# Designing a nanobody against ribosome-binding factor A

The helical site considered here, on ribosome-binding factor A from Elusimicrobiota, mixes greasy methionines with charged lysine, arginine and glutamate side chains. A binder has to cover the nonpolar surface while leaving the nearby charges either paired or in water.

Target sequence: MIDRIKRLEALFLEEISTIISKMISTGSFKGFVTITGVRISKDLRTAQVRYSVFGSVEDRITTQEKLSILRSEIGAMLRHRLHLKRIPSFTFVYDDTPEKASKVETIFSVIEKEKNADK

Starting nanobody: QVQLVESGGGSVQAGGSLRLSCAASGNTSSIVAMGWFRQGPGKEREGVASIWKLIDETYYTDSVKGRFTISQDNAKNTIYLQMNSLKPEDTAMYFCAGADDSFRDEFDLEYYKYWGRGTQVTVSS

Backbone model:
């Protein structure tokens, strides 16, 4: 049961990534988007699809808007590609992990500068 | 709403070629997929080829694979069916169809919401 959900999450991640990549190839979607994870609820009714954006804050806002507009069409393609009658209702959630990691590195750099300056 | 208008049908000798066109007009932004269906004499309507608009992904029934090619021109809101190596059994009324985001199966008639009037293709032996 837990293994089934993990497999479905992996399939969703793979297939949604493929769908977005194809839309980028055809020019139907613009931007540098990576799907970073999928979390499906225990009852299989809902899902969160996590994504990151390479670029500016403006690129992030534009990407969020485009994903919201295209959600229904992405869902239709996903149902078809997986041969499923129903899929969890999903939303796209921005993944700020790269930004948080960058802030941690900046803090370490400041601490090292302070140690060196005391010398 | 959405209007679909087929053209390019006609009569041709076996082994010949025809190119069908289907122009979509009206509220076309809701269409996620389009396809060609056909109905031969005394037969039920069957799928031929379909295309997913945003990803340019195509599907064909086994009887036409390698002979027919579906394509699209998004600037003209038009799809095409290039039919090569035509056989007498390809004789049918050919229909253009469109589906919205409830679409689940490329060849299940129930998922195609919009339909054209059809264009006749006749292949003589």
């Amino acid at each position: 049961m837990i293994d089934r959900i993990k497999r479905l999450e992996a399939l969703f991640l793979e297939e949604i990534s493929t769908i977005i990549s194809k839309m980028i190839s055809t020019g139907s979607f613009k931007g540098f988007v990576t799907i970073t994870g999928v979390r499906i609820s225990k009852d299989l009714r809902t899902a969160q699809v996590r994504y990151s954006v390479f670029g500016s804050v403006e690129d992030r806002i534009t990407t969020q808007e485009k994903l919201s507009i295209l959600r229904s069409e992405i869902g239709a393609m996903l149902r078809h590609r997986l041969h499923l009658k129903r899929i969890p209702s999903f939303t796209f959630v921005y993944d700020d992990t790269p930004e948080k990691a960058s802030k941690v590195e900046t803090i370490f750099s400041v601490i090292e500068k302070e140690k060196n300056a005391d010398k | 709403q959405v209007q679909l208008v087929e053209s390019g049908g006609g009569s041709v000798q076996a082994g010949g070629s025809l190119r069908l066109s289907c122009a979509a007009s009206g509220n076309t932004s809701s269409i996620v997929a389009m396809g060609w269906f056909r109905q031969g004499p005394g037969k039920e309507r069957e799928g031929v080829a379909s295309i997913w608009k945003l990803i340019d992904e195509t599907y064909y029934t086994d009887s036409v694979k390698g002979r027919f090619t579906i394509s699209q021109d998004n600037a003209k809101n038009t799809i095409y069916l290039q039919m090569n190596s035509l056989k007498p059994e390809d004789t049918a009324m050919y229909f253009c169809a469109g589906a919205d985001d409830s679409f689940r199966d490329e060849f299940d008639l129930e998922y195609y919401k919009y339909w054209g009037r059809g264009t006749q293709v006749t292949v003589s032996s």

Numbering runs sequentially along each chain, without an antibody scheme. The nanobody meets the site mainly through its CDR2 and CDR3 loops. All structures and effects on binding are computed, and none has been tested experimentally. Each variant is compared with the baseline, the best design up to that point.

## F103P

Proline replaces F103, a CDR3 residue that only grazes target A76 and R79. Predicted binding is essentially unchanged, and the baseline stays. P103 has no lasting target contact, while binder D101 leaves target S72 and sits near the like charge of target E73. The aromatic ring appears to contribute little.

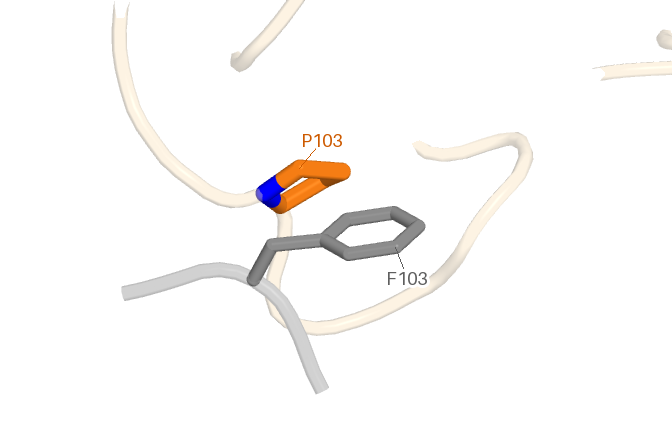
F103P, with the old side chain gray and the new one orange; target residues, blue in close-ups, are too distant to appear here. The close-ups each come from a single predicted structure, whose polar contacts are dashed; the text counts only contacts that most of the models share.

## R104G

R104 in CDR3 lies against target R79 and K85, despite their positive charges, and hydrogen-bonds to the target backbone at L84 and K85. With glycine here, the variant ranks lower and is dropped. It has no reliably modeled pose, perhaps because glycine removes the side-chain contacts and loosens the loop.

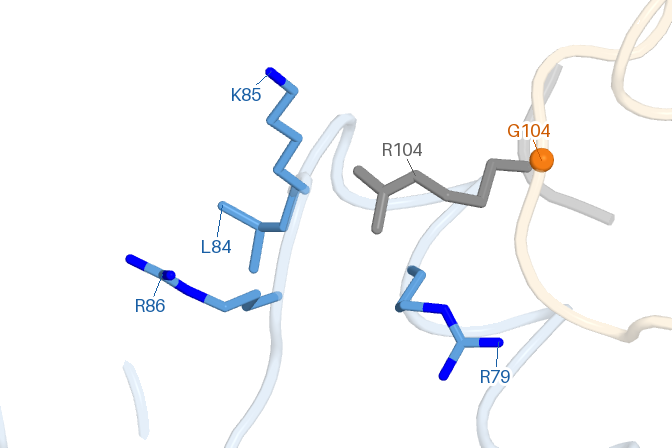
R104G laid onto the earlier design's pose, with target R79, L84, K85 and R86.

## L54V

Valine shortens L54 in CDR2, which nestles among target M23, S28, E73 and M77 and makes backbone hydrogen bonds to target T26 and S28. Predicted affinity falls, so leucine stays. The variant's placement is uncertain, but a shorter side chain that branches near the backbone may fit the methionines less well.

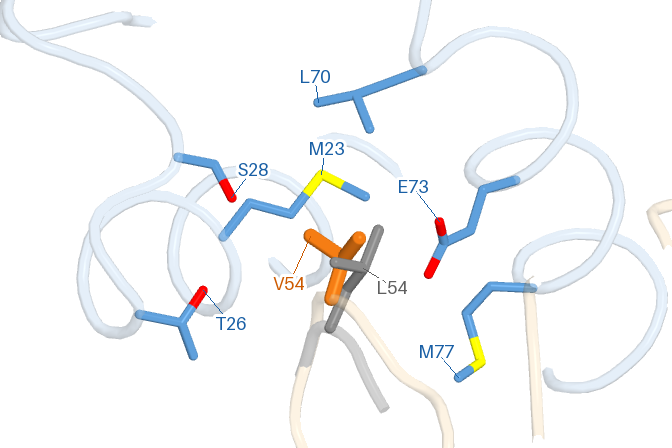
L54V among target M23, T26, S28, E73 and M77.

## Y59F

This edit removes the hydroxyl from Y59, a CDR2 residue resting against target H80. The variant outperforms the baseline in silico and replaces it.

F59 keeps the histidine contact. Elsewhere, binder S102 gains hydrogen bonds to target E73 and binder F103 meets target H80, while binder E57 loses its salt bridge to target K22 and binder D101 leaves target S72. A plain ring seems sufficient beside the histidine, and the benefit may come partly from these wider shifts.

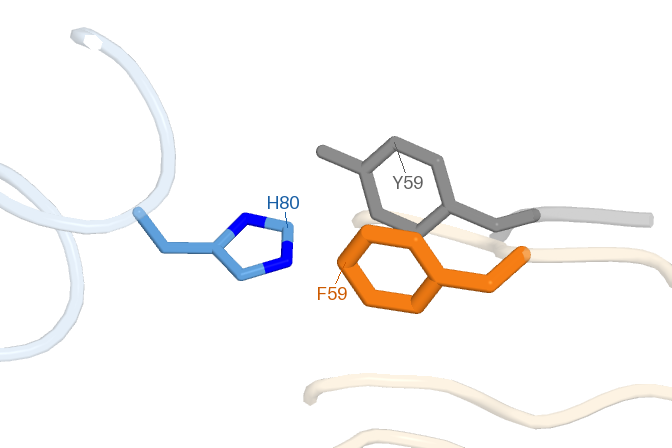
Y59F beside target H80.

## I55W

I55 in CDR2, which touches target I19, K22 and M77, becomes tryptophan. Predicted binding is sharply reduced, and the edit is discarded. No dependable pose emerges; the large indole probably needs more room than this patch offers.

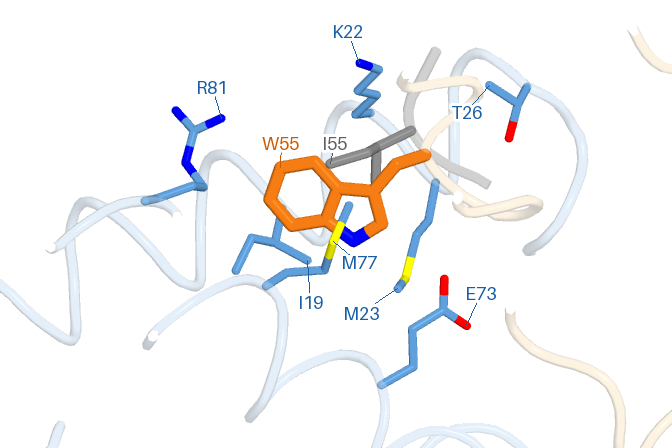
I55W with surrounding target residues, including I19, K22, M23 and M77.

## L54W

Tryptophan takes the place of binder L54, which in this baseline contacts target M23, S28 and M77 and retains its backbone hydrogen bonds. The variant ranks far lower and is set aside. Its binding geometry is unresolved, but taken with valine, the result suggests a space that tolerates neither less nor much more bulk.

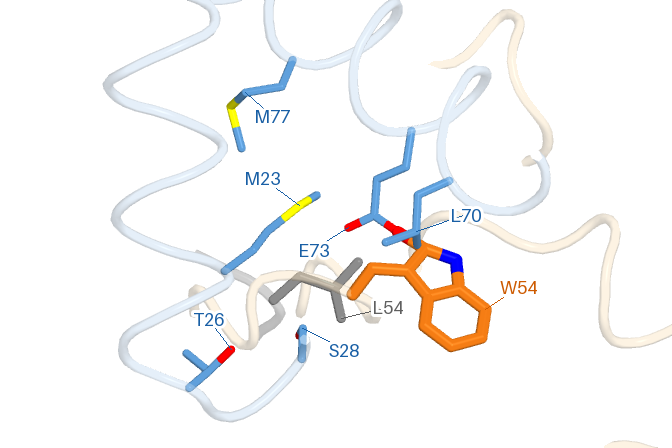
L54W near target M23, T26, S28, L70 and M77.

## L54I

Isoleucine keeps the volume of binder L54, still seated against target M23, S28 and M77, but moves the branch toward the backbone. This variant is expected to be a much weaker binder, and leucine remains. Again the nanobody cannot be placed with confidence. Since smaller, larger and equal-sized replacements all lose, leucine's particular shape probably matters as well as its hydrophobicity.

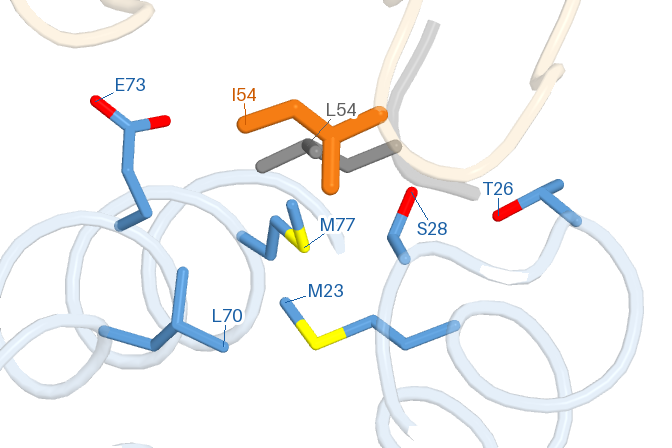
L54I amid target M23, T26, S28, E73 and M77.

## S102I

S102 in CDR3 hydrogen-bonds to target E73 through both its side chain and its backbone. When it becomes isoleucine, predicted affinity rises, giving a new baseline.

I102 lies against target E73, A76 and M77, and covering this partly nonpolar helix surface plausibly repays the lost hydrogen bonds, for which water competes. Binder E57 also regains its salt bridge to target K22, while binder F103 leaves target H80 and binder R104 approaches the like charge of target R79.

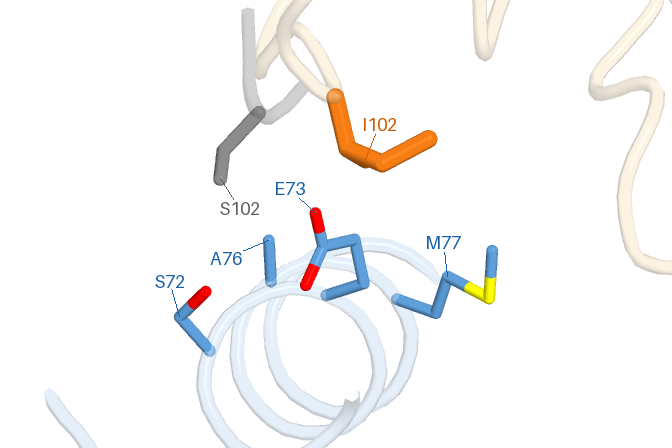
S102I facing target S72, E73, A76 and M77.

## E106Q

E106 in CDR3, hydrogen-bonded to target H80, changes to its neutral counterpart, glutamine. The variant ranks higher and becomes the baseline. Q106 only brushes the histidine, so the contacts do not explain the gain. One possibility is that an amide is cheaper than a carboxylate to shield partly from water.

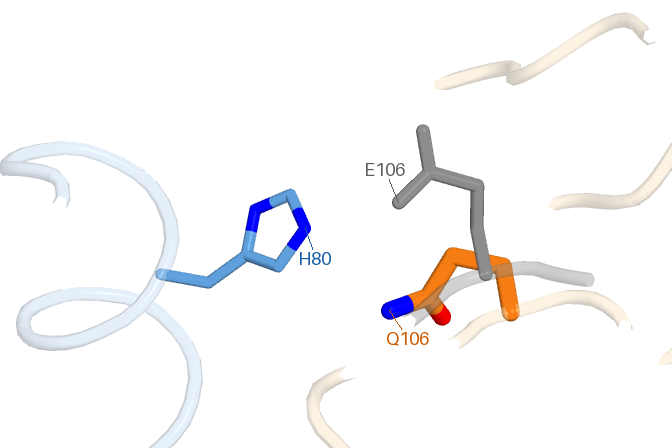
E106Q next to target H80.

## F59Y

The hydroxyl returns to binder F59, whose ring leans on target H80. Predicted affinity falls steeply, so phenylalanine is retained. Y59 makes only glancing contact with the histidine, and binder R104 loses its hydrogen bond to the backbone of target K85. The hydroxyl may hinder the ring's seating, consistent with phenylalanine being preferred in both backgrounds.

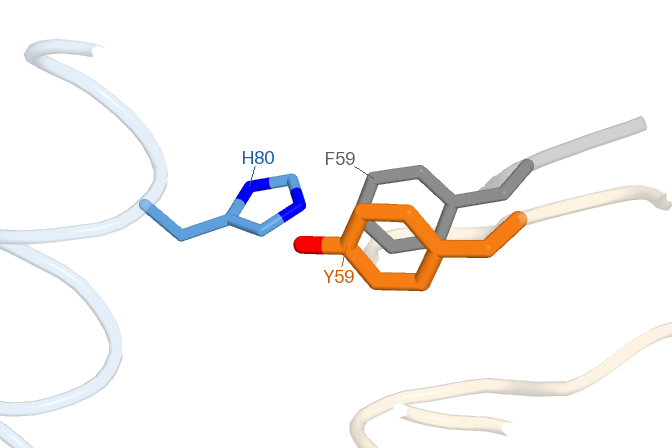
F59Y alongside target H80.

## E57D

Aspartate shortens E57, the CDR2 residue that forms salt bridges with target K22 and R81. The variant underperforms by a wide margin in silico and is not kept. D57 makes both bridges too, so the contacts leave the loss unexplained. Glutamate's extra methylene may let the charges pair with less strain.

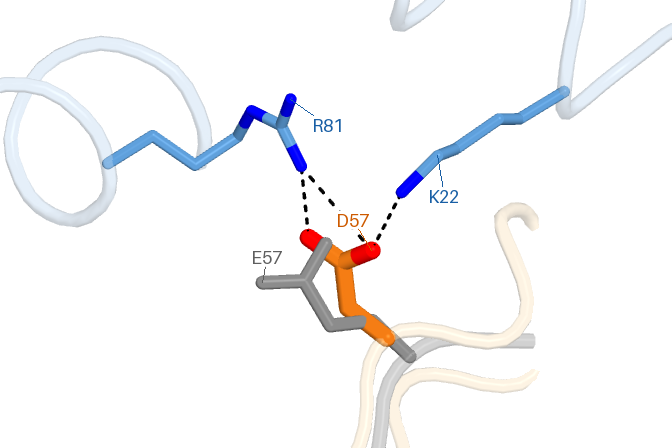
E57D with target K22 and R81.

## R104V

Valine replaces binder R104, which sits near the positive charge of target R79 and hydrogen-bonds to the backbone of target K85. Predicted binding is reduced, and arginine stays. V104 merely skims target R79 and H80. As with glycine, losing arginine's reach and hydrogen bonding seems to outweigh any relief from repulsion.

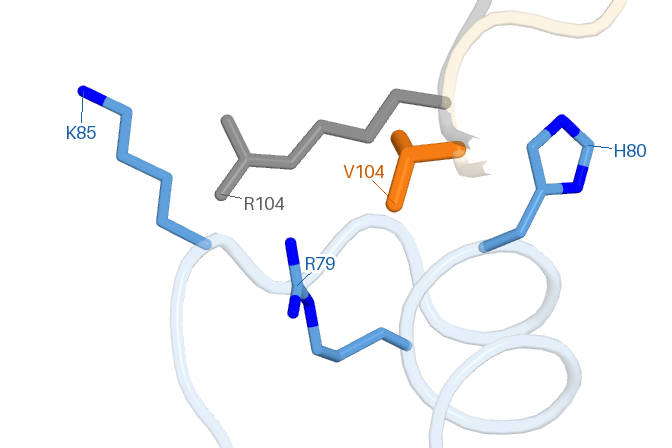
R104V near target R79, H80 and K85.

## D56T

D56 in CDR2 has only marginal contact with target T26. With threonine in its place, the variant ranks far lower and is dropped. T56 has the same faint contact, which offers no explanation. Aspartate might support the loop's turn or complement the site's positive charge.

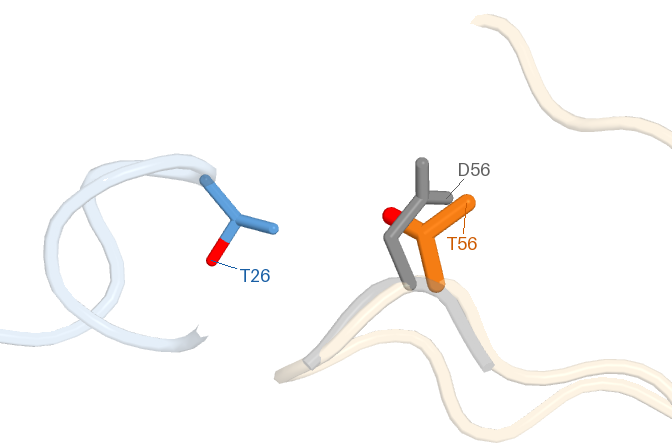
D56T beside target T26.

## E57Y

Tyrosine replaces binder E57, the acidic partner of target K22 and R81. The result is expected to be a far weaker binder, so the baseline holds. No trustworthy pose is found. A neutral ring cannot form salt bridges, and together with aspartate this suggests that both charge and length matter.

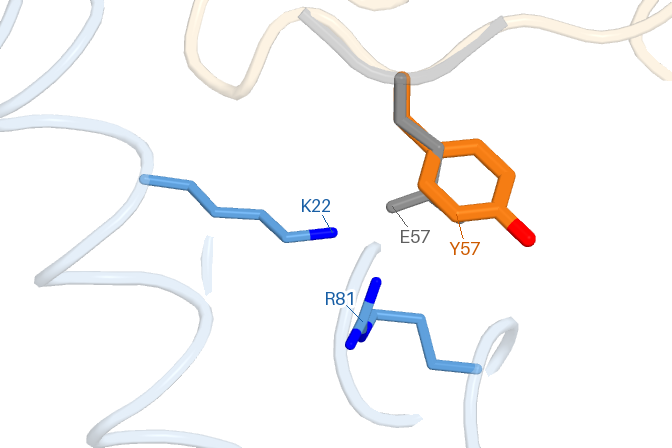
E57Y laid onto the earlier design's pose, with target K22 and R81.

## Q106A

Binder Q106, in light contact with target H80, is trimmed to alanine. Predicted affinity falls sharply, and glutamine is kept. A106 makes no persistent target contact, and binder R104 loses its hydrogen bond to the backbone of target K85. Glutamine may help organize CDR3, offering length that alanine lacks without glutamate's charge.

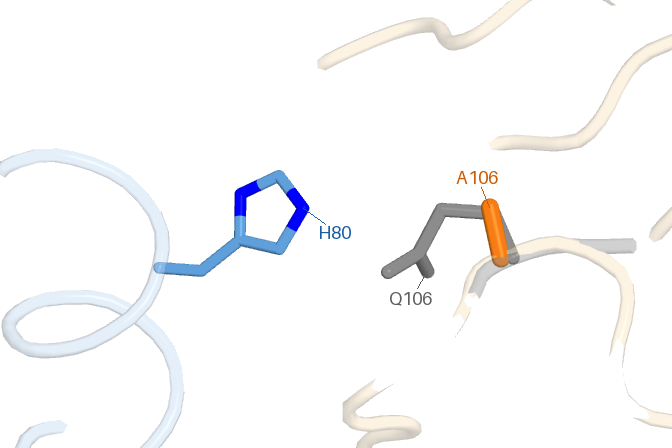
Q106A near target H80.

## F103P revisited

Proline again replaces binder F103, which now has no stable contact with the target. Predicted binding is improved, and the edit is carried forward.

P103 also stays clear of the target, but binder V32, W52 and R104 gain close contact with target E73, R81 and R79, respectively. Proline restricts the backbone and may settle CDR3 into a better-fitting shape. The same edit is neutral in the starting design, so its value appears to depend on the intervening edits, though none can be singled out.

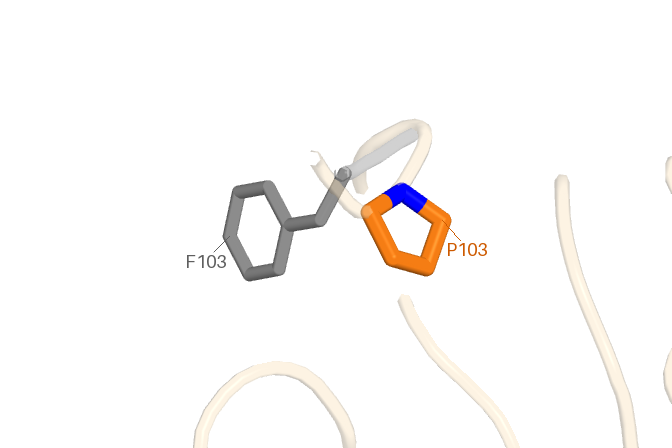
F103P, with no target residue near enough to be drawn.

## Y59F, S102I, F103P and E106Q together

The best design overall carries these four edits. It ranks far higher than the starting nanobody, and its interface is predicted with confidence.

Final nanobody: QVQLVESGGGSVQAGGSLRLSCAASGNTSSIVAMGWFRQGPGKEREGVASIWKLIDETFYTDSVKGRFTISQDNAKNTIYLQMNSLKPEDTAMYFCAGADDIPRDQFDLEYYKYWGRGTQVTVSS

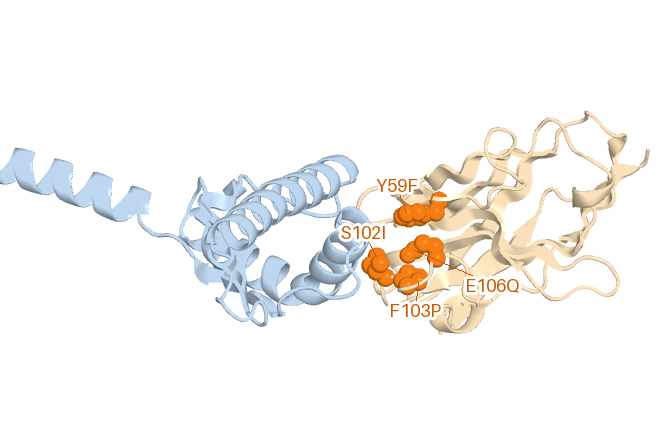
The final complex, with the target pale blue, the binder pale orange and the side chains changed by Y59F, S102I, F103P and E106Q as orange spheres.

## What this target wants from a binder

The predictions favor a closely fitted nonpolar center. Binder W52, L54, I55 and I102 surround target M77, and L54 and I55 also cover target M23. Around this center, they favor glutamate at binder position 57 to pair with target R81, phenylalanine at 59 against target H80, and arginine at 104 despite its proximity to target R79. Binder D56, P103 and Q106 are preferred even with little direct contact, possibly because they shape the loops.

The changes to avoid in the binder, by these predictions, are altering the size or branching of L54, putting tryptophan at 55, replacing D56 with threonine, making E57 shorter or aromatic, restoring the hydroxyl at 59, and cutting back the long polar side chains at 104 and 106.